# Side-chain substitutions in a minibinder for beta-hydroxyacyl-ACP dehydratase

The target is beta-hydroxyacyl-ACP dehydratase from unclassified Candidatus Omnitrophota.

Target sequence: MCQKITWQNEDDFLKVFRFVDRIDGLIKGESLTAYYTLTGKEEFLKDHFENFPVMPGVLLLEMVRQAASTLLMLSNGSDKTRYRLADAEEVKFGQFVKPGSKLKVSVHLIKHENSKDLFDGRIDLVNAPFGKALSATLALVPIYQTS

Starting binder sequence: GLSKEEYKFFRELPKIIKKYMKTKDEEKAKKEIKKLLKKYGKEHLSAEIVFDAAKYDYEYYEALNQ

Here is the predicted structure of the unmutated complex.
Amino acid sequence: MCQKITWQNEDDFLKVFRFVDRIDGLIKGESLTAYYTLTGKEEFLKDHFENFPVMPGVLLLEMVRQAASTLLMLSNGSDKTRYRLADAEEVKFGQFVKPGSKLKVSVHLIKHENSKDLFDGRIDLVNAPFGKALSATLALVPIYQTS
Amino acid sequence: GLSKEEYKFFRELPKIIKKYMKTKDEEKAKKEIKKLLKKYGKEHLSAEIVFDAAKYDYEYYEALNQ
Repeated sequence: MCQKITWQNEDDFLKVFRFVDRIDGLIKGESLTAYYTLTGKEEFLKDHFENFPVMPGVLLLEMVRQAASTLLMLSNGSDKTRYRLADAEEVKFGQFVKPGSKLKVSVHLIKHENSKDLFDGRIDLVNAPFGKALSATLALVPIYQTS
Repeated sequence: GLSKEEYKFFRELPKIIKKYMKTKDEEKAKKEIKKLLKKYGKEHLSAEIVFDAAKYDYEYYEALNQ
């Protein structure tokens, strides 16, 4: 539950941002910080990997995309717009995320250009062993087929 | 959480990487990943980035399991 965010449509971001325990910072039009704990009970860990669970790198990227989409939704007062990842550049994976890891997701809006919103995004572990799990530059575009 | 369809994608992806580890055919693996991305409505992701991410994870798993 997000106790540090006050806005009219808090429930709407939960439909968009499903890798979140709380949002701990929002600067509309600028940035969003959120936290998520990998408990080890997540279904995607059953096959990734047997006896050696680790959060998939593709899901780390998806987590950042969801955070960026949430920043746009909350910044624009949008209740229905969804966003897809049009591009991802400078994608760098680092520390592996194992059960019990507490993640901090940070996204920062760089600019709006050519109908795209560009972000810097990163994920850090905020408990041992600490370190960066992911950094990337993302471009998001709206999905006009979703009503 | 993930939708049921999203979970299916992440269960199938490691199988492609496991096959790649035997064949070392990167082009074939990326083509299979592109098909998988289309099957699950994830064409917004690059097959190259998904391949790199999945390979990075799988190499970690092999190091621990070997």

All structures and binding effects described here are computed, not measured.

## The binder's first and third helices

What's the binding verdict on Ser3→Asp? Indifferent: no real change is predicted. In the binder's opening loop, serine only grazes the target's Arg18, and aspartate finds no lasting partner despite its complementary charge. The starting sequence remains the working design.

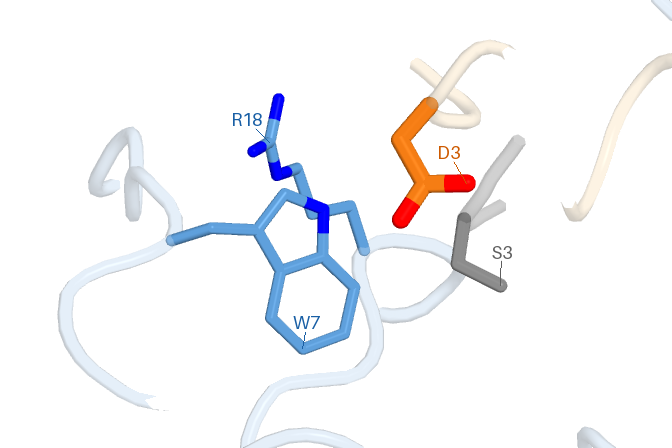
Ser3→Asp, with the old side chain in gray, the new one in orange and the target's Trp7 and Arg18 in blue. Only one of the repeated predictions is pictured each time, with dashes for its possible hydrogen bonds; only those that persist from model to model count as bonds in the text.

What's the call on Tyr58→Phe: keep, cut or indifferent? Indifferent; predicted binding is flat, and tyrosine stays. Either ring on helix 3 rests against the target's Phe49, suggesting that the hydroxyl adds little. The binder's Pro14 also reaches Phe49, without evident benefit.

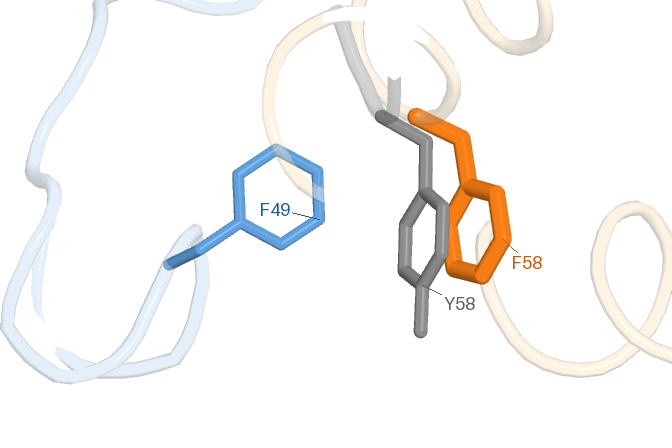
Tyr58→Phe beside the target's Phe49.

Will Tyr60→Val let the binder engage the target more strongly? No, it is expected to bind less strongly. Tyrosine extends from helix 3 to the target's Val54 and Phe96. The short, branched valine may not span that distance, but this variant cannot be placed reliably, so the explanation is tentative.

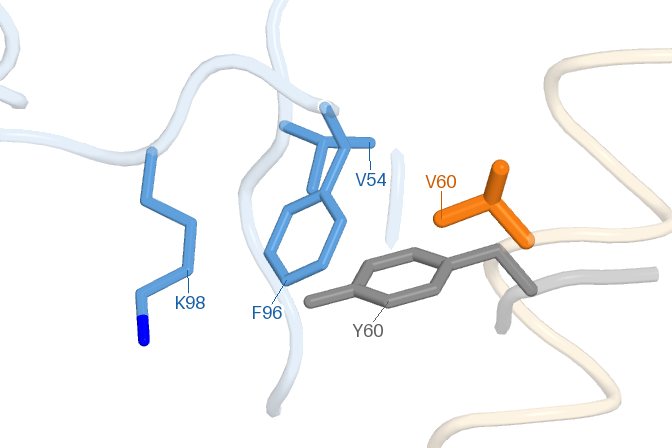
Tyr60→Val with the target's Val54, Phe96 and Lys98.

Is Phe10→Val harmful or helpful to the complex? Very helpful, by prediction, and it enters the working design. On helix 1, phenylalanine touches the target's Pro56, Val58 and Leu59; valine keeps Pro56 and Leu59. Meanwhile the binder's Leu13 meets target Val58, its Pro14 meets target Phe49, and its Tyr7 hydrogen-bonds to target Asp47. A smaller hydrophobic side chain may let the whole helix settle better.

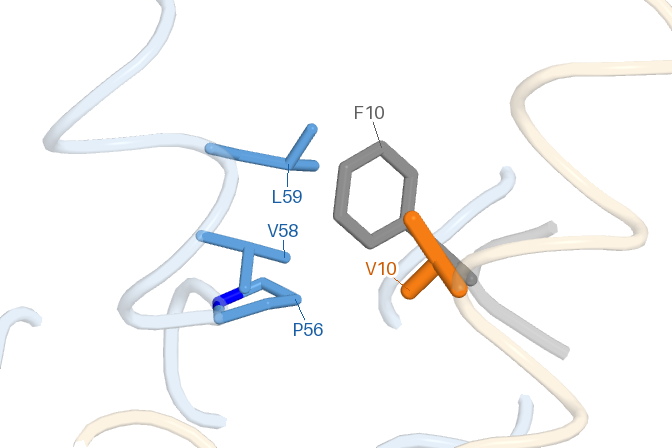
Phe10→Val among the target's Pro56, Val58 and Leu59.

## Charged and polar contacts

With Glu6→Asn, does the binder become less sticky toward the target? Yes, it is modelled as far less sticky. Glutamate on helix 1 forms a salt bridge with the target's Arg18, whereas the shorter, neutral asparagine holds no stable contact. The binder shifts, and its Leu2 leaves the target's Phe44 and Leu59, so the bridge probably helps anchor this end.

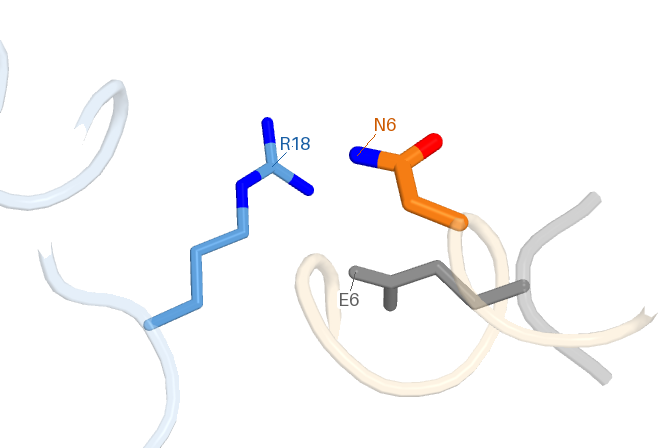
Glu6→Asn near the target's Arg18, with the old binder overlaid on the new pose.

Does His44→Glu render the binder less effective at binding? Yes, much less effective in the prediction. This loop histidine lies against the target's Leu85. Glutamate touches target Arg84 and Ile143, forms a salt bridge with Arg65 and shares a backbone hydrogen bond with Leu85. However, it also approaches the target's Glu62, and repulsion between the acids may outweigh those gains.

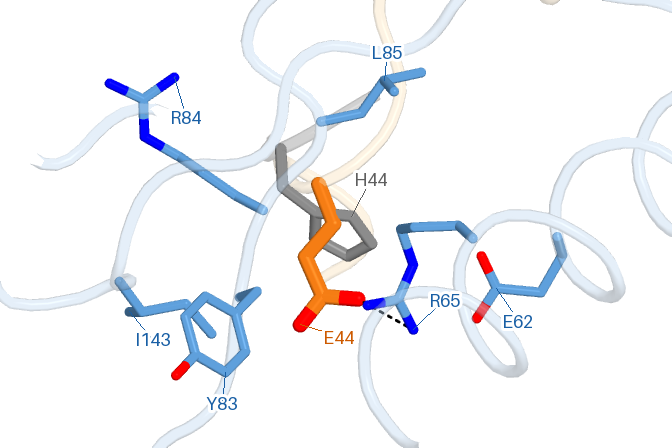
His44→Glu with the target's Glu62, Arg65, Arg84, Leu85 and Ile143, the old binder overlaid on the new pose.

What's the verdict on Asp57→Glu? Unfavorable: computed binding is weaker. From helix 3, both acids hydrogen-bond to the target's His48 and Gly57 backbone and touch its Phe49, but glutamate loses target Pro56. The binder's Ala53 and Tyr60 also lose target Gly57 and Val54, respectively. The extra methylene seems to disturb a close fit.

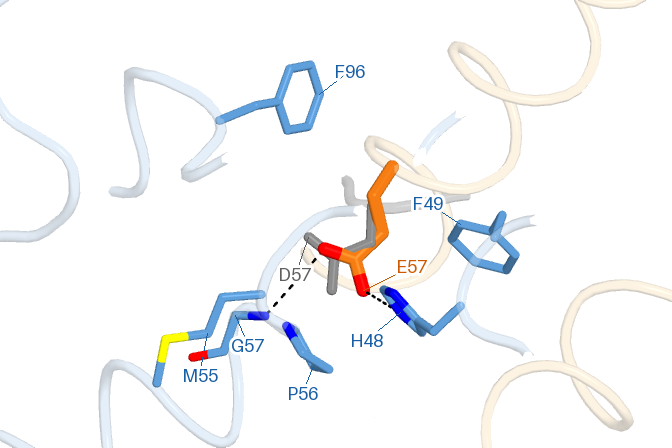
Asp57→Glu beside the target's His48, Phe49, Pro56 and Gly57.

## The hydrophobic surfaces around target Pro56 and Phe96

Is Val10→Ala one to keep, cut or shrug at? Cut; predicted binding worsens sharply. Alanine gives up valine's contacts with the target's Pro56 and Leu59 and merely brushes its His48. The hydrogen bond from binder Tyr7 to target Asp47 also disappears. Phenylalanine may be too bulky here, but a lone methyl group appears too small.

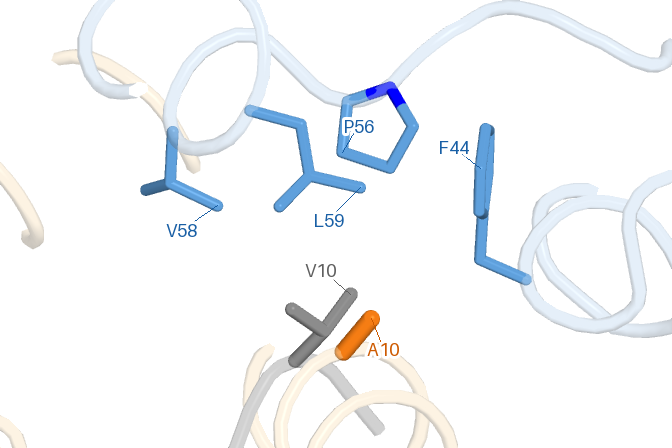
Val10→Ala with the target's Phe44, Pro56, Val58 and Leu59.

Will Tyr60→Trp make the binder engage more strongly? No, far less strongly, according to the calculation. The larger ring system may not fit where tyrosine meets the target's Val54 and Phe96, though no dependable structure emerges to confirm this.

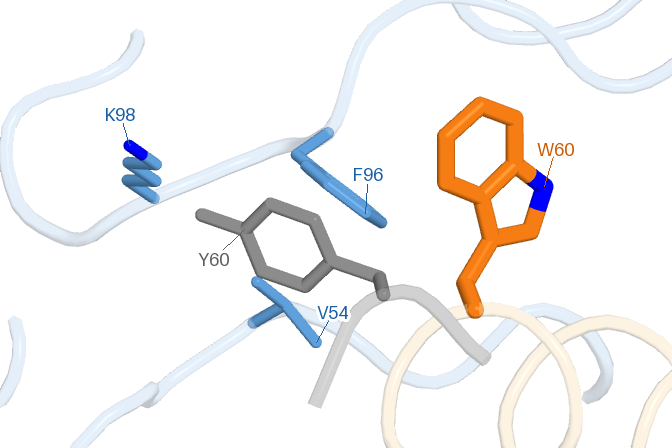
Tyr60→Trp near the target's Val54, Phe96 and Lys98.

Does Tyr60→Met harm or help the complex? It is predicted to do considerable harm. Methionine still reaches the target's Phe96 but loses its Val54, and the binder's Ile49 parts from target Val91. A flexible hydrophobic chain is apparently a poor replacement for tyrosine's flat ring.

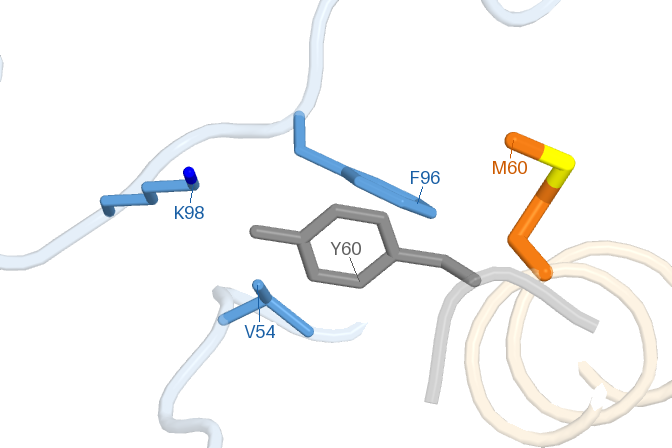
Tyr60→Met alongside the target's Val54, Phe96 and Lys98.

With Tyr56→Ile, does the binder lose stickiness? Yes, it is expected to be less sticky. Isoleucine preserves this helix 3 position's contacts with the target's Phe93 and Phe96. Tyrosine, however, also touches target Gly94 and hydrogen-bonds to its backbone. A pure hydrocarbon side chain cannot make that bond, which plausibly explains the decline.

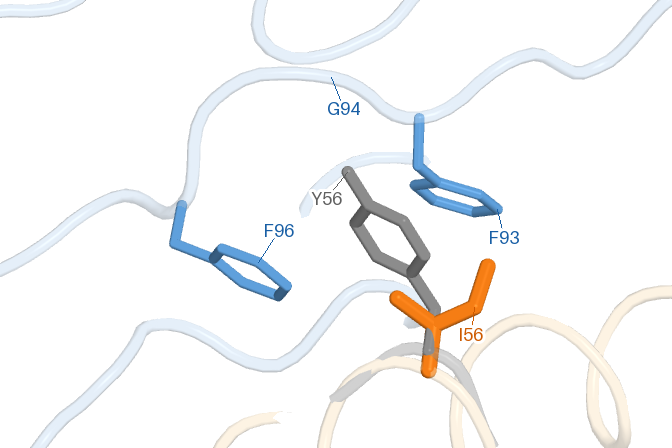
Tyr56→Ile with the target's Phe93, Gly94 and Phe96.

## The binder's loops

Does His44→Asp leave the binder less effective? No, it is predicted to bind more effectively, and Asp44 joins Val10 in the working design. Where histidine leans on the target's Leu85, aspartate only skims that residue and neighboring Arg84, while the binder's Leu2 gains target Phe19. These contacts do not clearly explain the improvement. Being shorter than glutamate, aspartate may bring negative charge near Arg84 without approaching target Glu62.

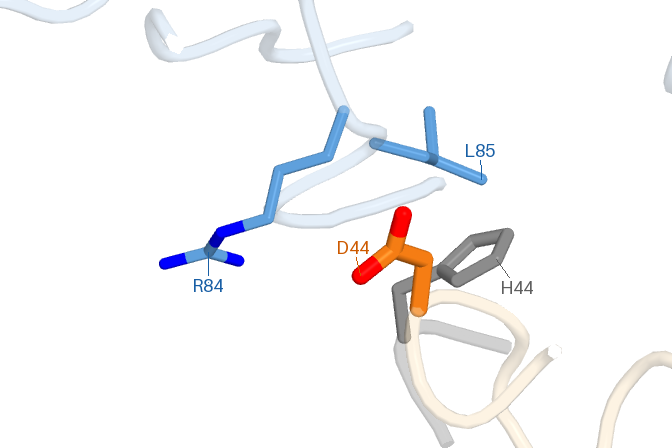
His44→Asp beside the target's Arg84 and Leu85.

What's the binding verdict on Ser3→Trp? Unfavorable: modelled binding is much weaker. Serine hardly reaches the target's Arg18, while tryptophan lies against both Arg18 and Phe44 of the target. Yet the binder's adjacent Leu2 loses target Phe44 and Leu59, suggesting that the large ring makes its contacts by displacing a more useful neighbor.

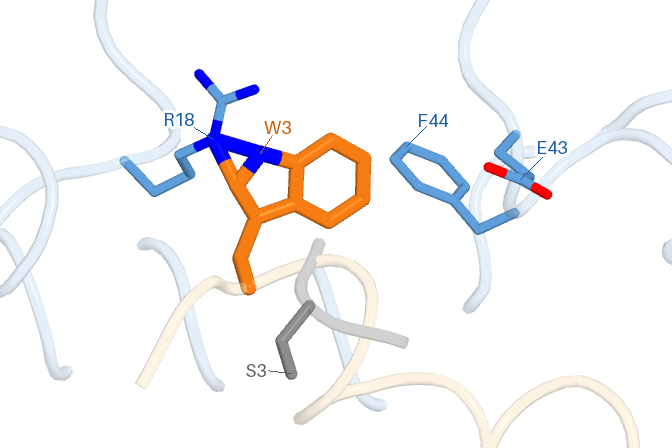
Ser3→Trp with the target's Arg18, Glu43 and Phe44.

## Helix contacts near target Glu43 and Val54

What's the call on Tyr7→Lys: keep, cut or indifferent? Cut; computed binding worsens. In the working design, this helix 1 tyrosine touches the target's Glu43 and Phe44 and hydrogen-bonds to the Glu43 backbone. Lysine retains only contact with Glu43, forming no salt bridge, and binder Val10 loses target Pro56. Reduced hydrophobic contact is a likely cause.

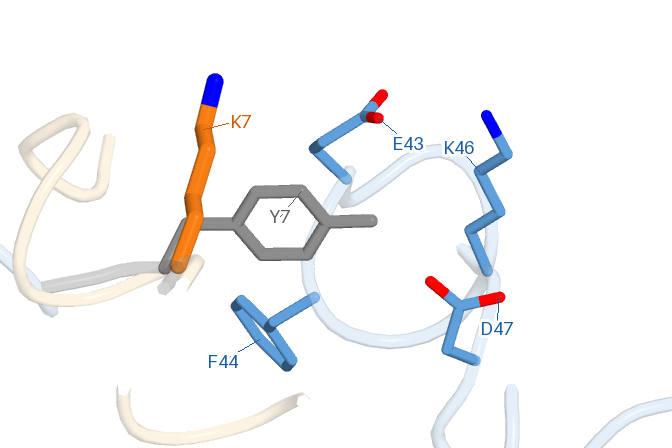
Tyr7→Lys near the target's Glu43, Phe44, Lys46 and Asp47.

Will Tyr7→Leu let the binder engage more strongly? Yes, stronger binding is predicted, and the working design takes up Leu7. Leucine forfeits tyrosine's hydrogen bond but stays against the target's Glu43 and Phe44. The binder's Arg11 now bonds to the Glu43 backbone and forms a salt bridge with its side chain. Leucine may preserve the hydrophobic contact that lysine loses while leaving arginine room for the polar interactions.

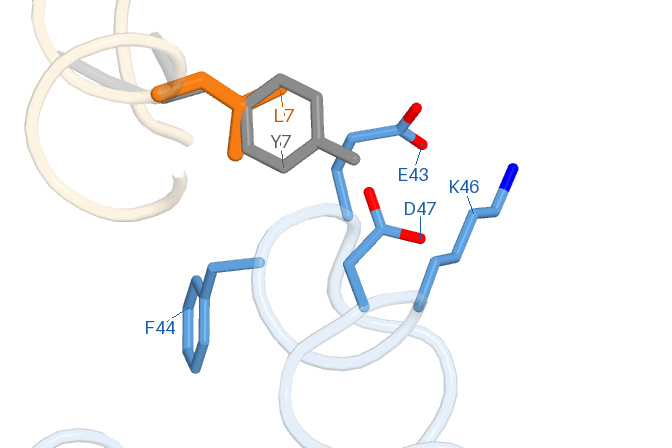
Tyr7→Leu beside the target's Glu43, Phe44, Lys46 and Asp47.

Is Tyr60→His harmful or helpful to the complex? Very harmful, in the prediction. Histidine keeps the target's Phe96 but exchanges its Val54 for Phe52, while the binder's Asn65 loses Phe52 and its Asp44 loses target Leu85. The smaller, more polar ring seems unable to cover the surface that tyrosine does.

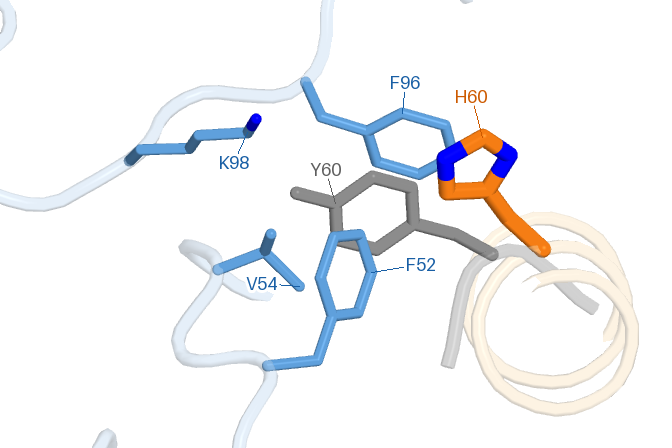
Tyr60→His with the target's Phe52, Val54, Phe96 and Lys98.

## The whole interface

The best design overall combines Tyr7→Leu, Phe10→Val and His44→Asp, and is predicted to bind far better than the starting design.

Final binder sequence: GLSKEELKFVRELPKIIKKYMKTKDEEKAKKEIKKLLKKYGKEDLSAEIVFDAAKYDYEYYEALNQ

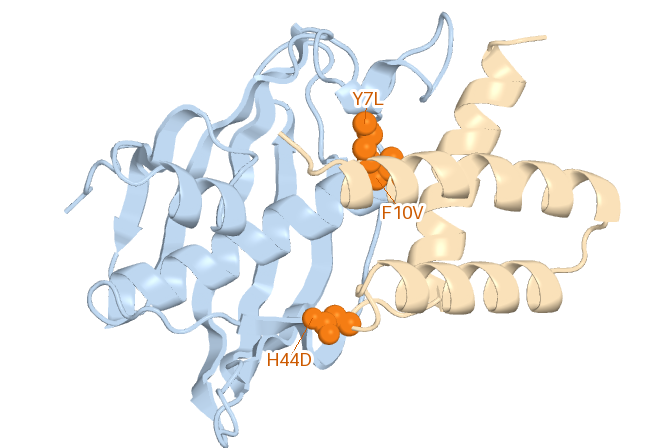
The final complex, with the target in pale blue, the binder in pale orange and the substituted side chains as orange spheres.

What does this target want from a binder? On helix 1, the predictions favor medium-sized hydrophobic side chains: Leu7 against target Phe44, and Val10 against target Pro56 and Leu59. Salt bridges flank them, from binder Glu6 to target Arg18 and from binder Arg11 to target Glu43 and Asp47.

On helix 3, they favor keeping Tyr56 for its bond to target Gly94, the short Asp57 for target His48 and Gly57, and Tyr60 across target Val54 and Phe96. Binder position 58 accepts tyrosine or phenylalanine. In the binder's loops, they favor aspartate at 44 and a small residue at 3, leaving Leu2 its hydrophobic contacts.

The predictions argue against phenylalanine or alanine at binder position 10, lysine at 7, asparagine at 6, tryptophan at 3, isoleucine at 56, the longer glutamate at 44 or 57, and every replacement tried for Tyr60. A side chain that fits without displacing its neighbors appears to matter more than one that simply adds contacts.